# A minibinder against a response regulator receiver protein

A phenylalanine, set in a loop just after a lysine and a proline, is the landmark of this site on a response regulator receiver protein from Pseudomonadota. Beside it, helices present a patch of alanine, leucine and isoleucine, bordered by serines and charged residues.

Target sequence: MSQNPLISIIDDDEAVRVATESLVRSLGFGATTFASAEEFLNSARLQEISCVITDVNMPGMTGVELQSYLQAQGHNVPMIFITAFPEERTRQRVNAAGAIGFLSKPFDGGAMIQCIDKALGRDCEPTRH

Starting binder, 63 residues: PKYKLNREGVVEALADALELYIRRGYKGMYLSFARFIEREFPKDFEEIMKEVEEKLKERLKKQ

All structures and binding outcomes here are computed, and none is measured. Each variant edits the incumbent, the best binder so far, and is compared with it.

## 1. Val10Ser

Val10, on the binder's first helix, only grazes target Ser26. Replacing it with serine is predicted to be harmful. The serine keeps that marginal contact, but binder Lys2 loses its salt bridge to target Asp117, and binder Ser32 its hydrogen bond to the backbone of target Gly110. Valine may help seat the binder as a whole.

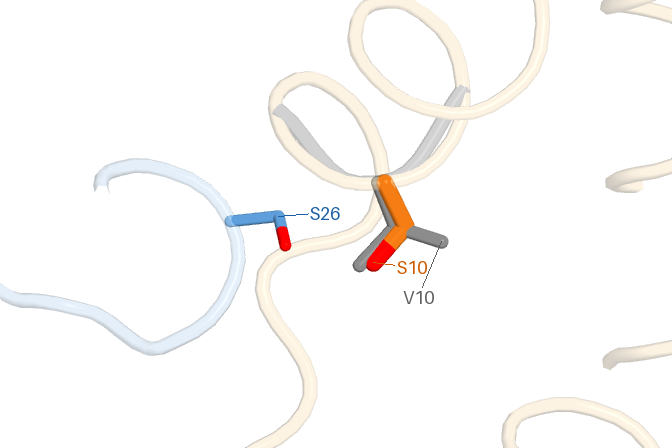
Val10Ser beside target Ser26, with the old side chain gray, the new one orange and the target blue. Throughout, dashed lines are the polar contacts of just the one model drawn; the text follows the consensus of the predictions, so the two can differ.

## 2. Asp16Pro/Phe36Tyr

Asp16, in the first helix, lies against target Ala19 and hydrogen-bonds to Ser22; Phe36, in the second, rests on target Leu27 and Ile113. The pair is predicted to be very harmful, and no reliable pose emerges. Proline could break the helix, and tyrosine brings a hydroxyl to a nonpolar patch, so either may be responsible.

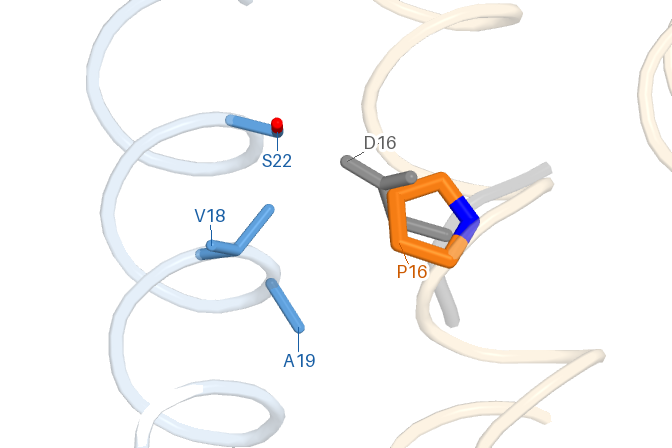
Asp16Pro with target Val18, Ala19 and Ser22.

## 3. Gly9Asn/Gly28Lys

Gly9 brushes target Ser22 and Ser26 from the first helix, while Gly28 skims target Phe107, Asp108 and Gly109 from the second. Together the edits are predicted to be very helpful, and both enter the incumbent. Binder Asn9 now leans on target Arg25, whereas Lys28 makes only glancing contact. Replacing flexible glycines plausibly steadies the helices, though neither edit can be credited alone.

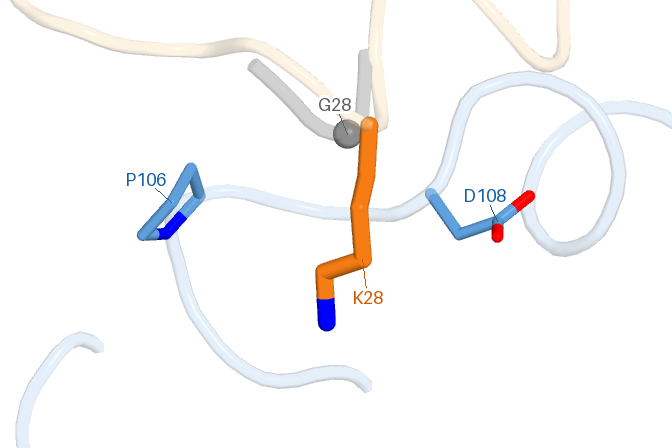
Gly28Lys near target Pro106 and Asp108.

## 4. Tyr3Asn/Asn9Asp

Tyr3, in the binder's opening loop, covers target Leu27 and Phe29 and hydrogen-bonds to Asp117; Asn9 meets target Arg25. This variant is predicted to be very harmful. It cannot be placed with confidence, perhaps because asparagine is too short and polar to do both of the tyrosine's jobs. The aspartate's share is unknown.

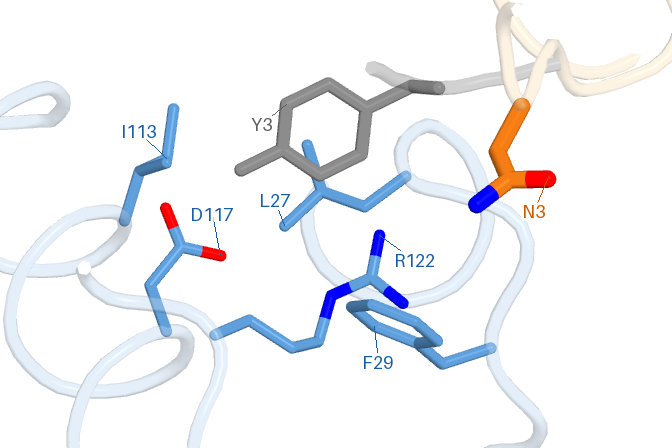
Tyr3Asn, overlaid on the earlier design's pose, with target Leu27, Phe29 and Asp117.

## 5. Leu20Lys

In the incumbent, first-helix Leu20 just reaches target Ala15 and Ala19. Lysine here is predicted to be very harmful, leaving no dependable pose. Such light contacts hardly explain the loss, but a charge may be poorly tolerated beside this nonpolar surface, or leucine may support the binder's fold.

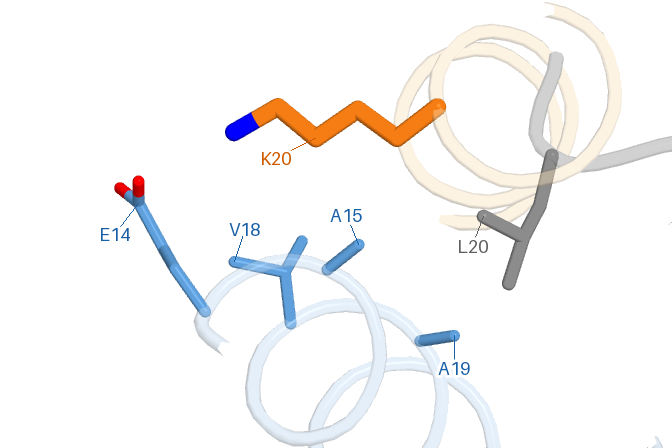
Leu20Lys with target Glu14, Ala15, Val18 and Ala19.

## 6. Glu12Arg/Glu40Asp

Glu12, on the first helix, grazes target Ser22, and Glu40, on the second, has no persistent target partner. Changing both is predicted to be very harmful. The new residues behave much like the old, so the contacts offer no explanation. Aspartate's weaker preference for helices is one possibility.

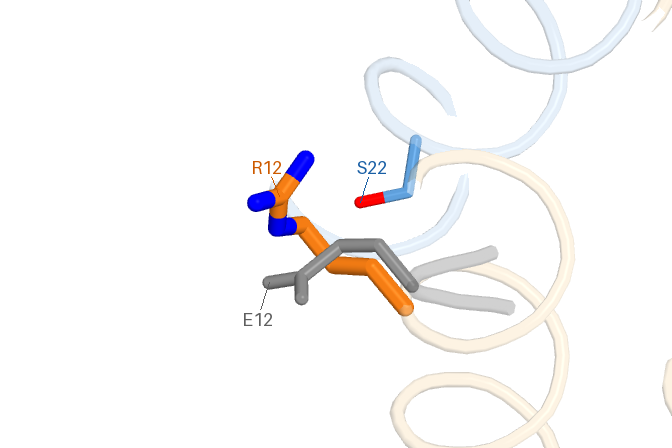
Glu12Arg beside target Ser22.

## 7. Ala13Tyr/Leu20Glu

Along the first helix, Ala13 sits against target Ser22, and Leu20 lightly meets target Ala15 and Ala19. The combination is predicted to be very harmful. No convincing complex results: a large ring may crowd the helices where they approach, and binder position 20 again trades leucine for a charge.

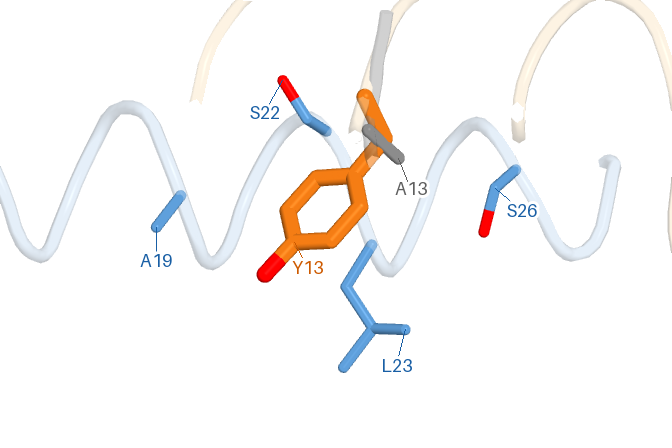
Ala13Tyr with target Ala19, Ser22, Leu23 and Ser26.

## 8. Lys2Asn/Phe36Tyr

Lys2, in the opening loop, forms a salt bridge with target Asp117 and hydrogen-bonds to Arg122; Phe36 covers target Leu27 and Ile113. These edits are predicted to be very harmful. Binder Asn2 scarcely reaches target Arg122 and forms no salt bridge, while the tyrosine keeps target Ile113 but gives up Leu27. Either loss could matter.

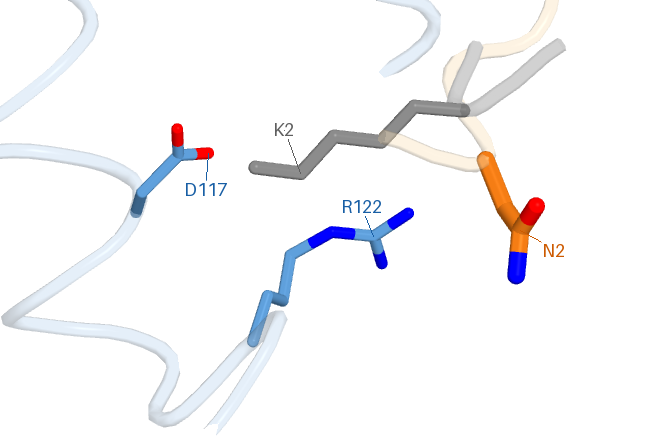
Lys2Asn with target Asp117 and Arg122.

## 9. Phe33Arg/Phe36Tyr

The second helix lays Phe33 on target Leu23 and Ile113, and Phe36 on target Leu27 and Ile113. Editing both is predicted to be very harmful, and the pose becomes uncertain. Charge and a hydroxyl probably suit this hydrophobic patch poorly, since burying them costs their interactions with water.

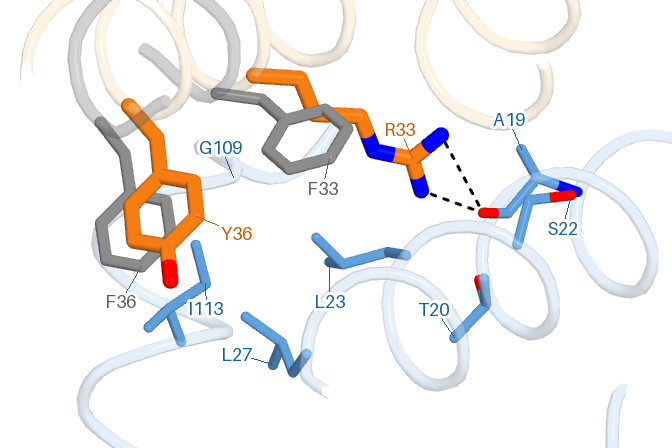
Phe33Arg/Phe36Tyr with target residues including Leu23, Leu27 and Ile113.

## 10. Ala13Phe/Lys28Asp

Ala13 abuts target Ser22, while Lys28 skirts target Phe107, Asp108 and Gly109. The double edit is predicted to be very harmful, although the new ring spreads over target Ala19, Ser22 and Leu23. Binder Asp28 only grazes target Phe107, and binder Lys2 loses a backbone hydrogen bond to target Arg122. The ring may shift the binder, or the aspartate may repel target Asp108.

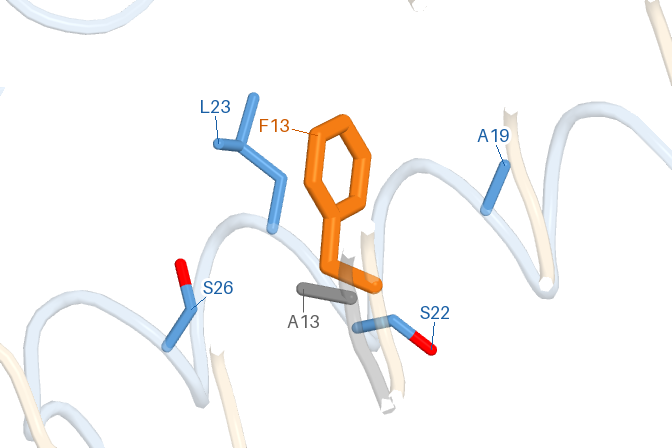
Ala13Phe with target Ala19, Ser22, Leu23 and Ser26.

## 11. Lys2Arg/Arg24Lys

Lys2 engages target Asp117 and Arg122; Arg24, late in the first helix, pairs with target Asp13. Though it conserves charge, the exchange is predicted to be very harmful. Both salt bridges survive, but a hydrogen bond to the backbone of target Arg122 disappears. That seems little to explain so large an effect; side-chain geometry may matter too.

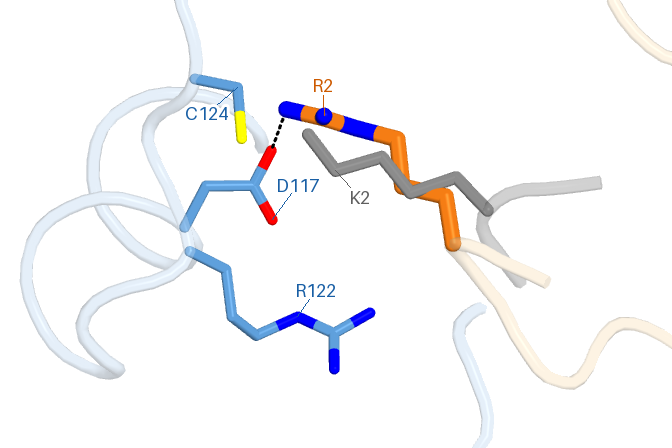
Lys2Arg with target Asp117, Arg122 and Cys124.

## 12. Lys2Tyr/Phe33Asp

Lys2 holds target Asp117 and Arg122, and Phe33 sits on target Leu23 and Ile113. Their replacement is predicted to be very harmful. Without a trustworthy pose, the reasons are conjecture: tyrosine cannot form the salt bridge, and aspartate would face nonpolar side chains.

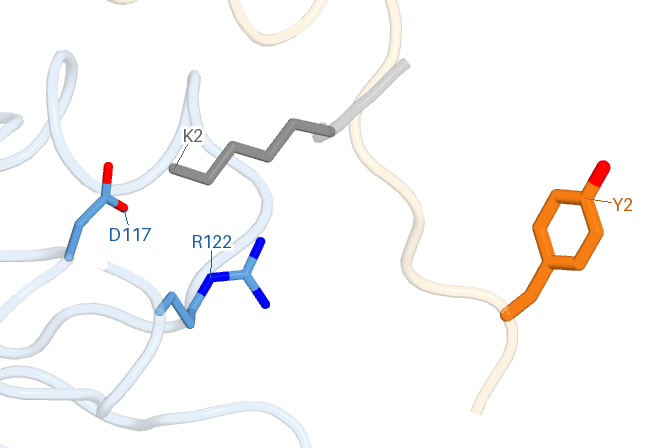
Lys2Tyr, overlaid on the earlier design's pose, with target Asp117 and Arg122.

## 13. Glu12Lys

Glu12 makes only passing contact with target Ser22. Lysine is predicted to be helpful and joins the incumbent. It brushes target Val18 as well as Ser22, too little to explain the gain, though its charge may suit the target's acidic surface. In hindsight, variant 6 probably suffers from Glu40Asp or something particular to arginine.

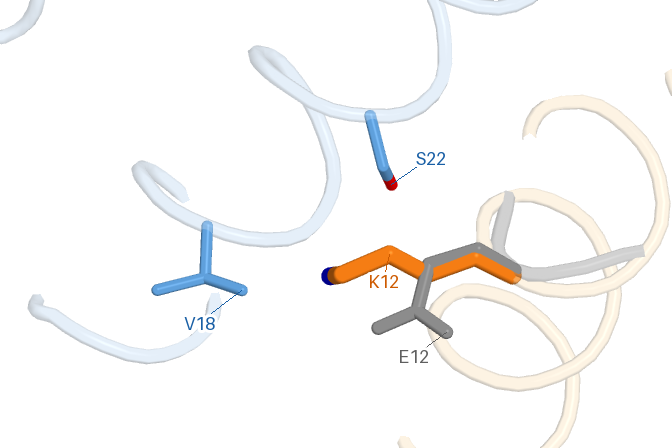
Glu12Lys beside target Val18 and Ser22.

## 14. Tyr26Trp/Ser32Asn

Tyr26, in the loop between the binder's helices, rests on target Val16 and Pro106. Second-helix Ser32 touches target Gly109 and hydrogen-bonds to Asp108 and the Gly110 backbone. The pair is predicted to be helpful, and both edits are kept. Tryptophan adds target Lys105 and Phe107 to the old contacts, while asparagine concentrates on target Asp108, retaining a hydrogen bond. Broader coverage of the target loop is a plausible reason, but the edits are not tested separately.

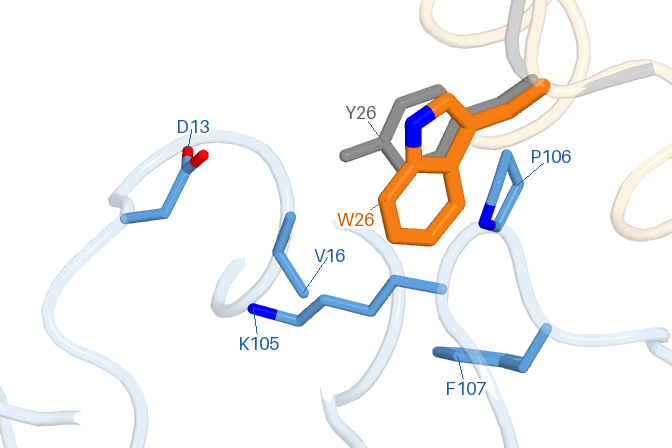
Tyr26Trp with target Val16, Lys105, Pro106 and Phe107.

## 15. Lys4Asn/Asp16Asn

Lys4, in the opening loop, makes no lasting target contact; Asp16 touches target Ala19 and hydrogen-bonds to Ser22. Asparagine at both positions is predicted to be very harmful, with no well-defined pose. The serine may prefer a carboxylate partner, although an indirect role for binder Lys4 remains possible.

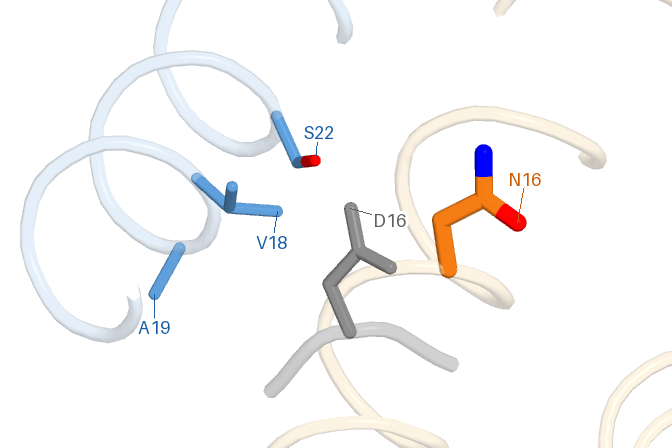
Asp16Asn with target Val18, Ala19 and Ser22.

## 16. Lys12Glu/Glu19Val

Lys12 skims target Val18 and Ser22, while Glu19, on the same helix, has no consistent target partner. This variant is predicted to be harmful, so the incumbent stands. The restored glutamate grazes only target Ser22, and the valine finds no stable contact. Undoing Glu12Lys could account for the result, leaving the valine's effect unresolved.

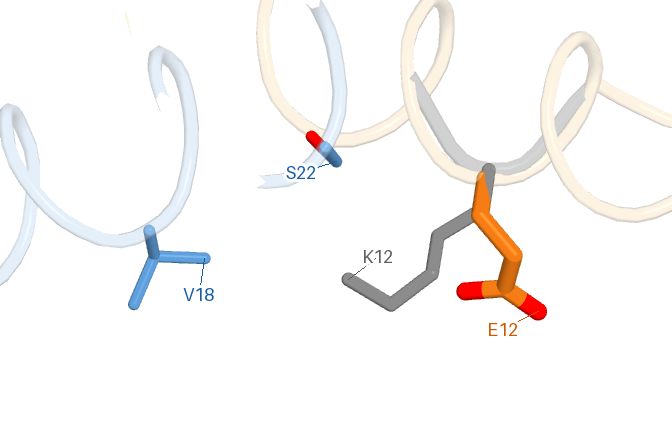
Lys12Glu beside target Val18 and Ser22.

## What this target wants

The best design is variant 14, which carries Gly9Asn/Glu12Lys/Tyr26Trp/Gly28Lys/Ser32Asn. It is predicted to be far better than the start, with a confidently modelled interface.

Final sequence: PKYKLNRENVVKALADALELYIRRGWKKMYLNFARFIEREFPKDFEEIMKEVEEKLKERLKKQ

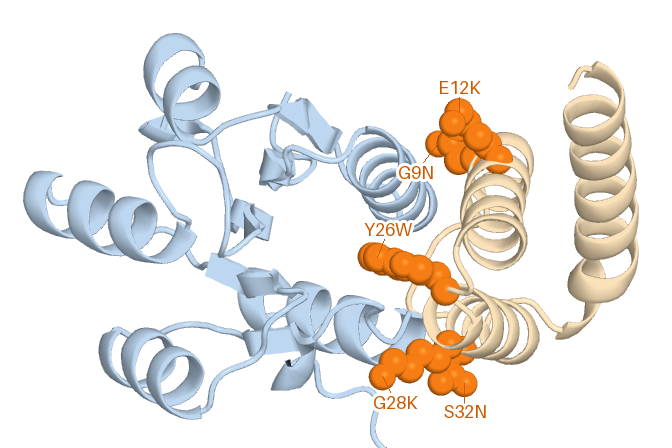
The final complex, with the target pale blue, the binder pale orange and side chains that differ from the start as orange spheres.

The predictions favor a hydrophobic center, with binder Phe33 and Phe36 over target Leu23, Leu27 and Ile113. At target Phe107, they favor a broad aromatic at binder position 26, alongside an asparagine at 32 bonded to target Asp108. Binder Met29, never edited, also lies on Phe107 and pairs with its backbone.

Around that center, the favored design keeps binder Lys2 and Tyr3 on target Asp117, binder Arg24 on target Asp13, and binder Asp16 on target Ser22. Elsewhere on the binder, the predictions prefer asparagine and lysine together over the glycines at 9 and 28, valine at 10, lysine at 12, a small residue at 13 and leucine at 20.

They disfavor charge at binder positions 20 and 33, rings at 13, tyrosine at 36, and even conservative changes to the polar anchors. Most of those warnings come from paired edits; only the preferences at 10, 12 and 20 rest on single changes.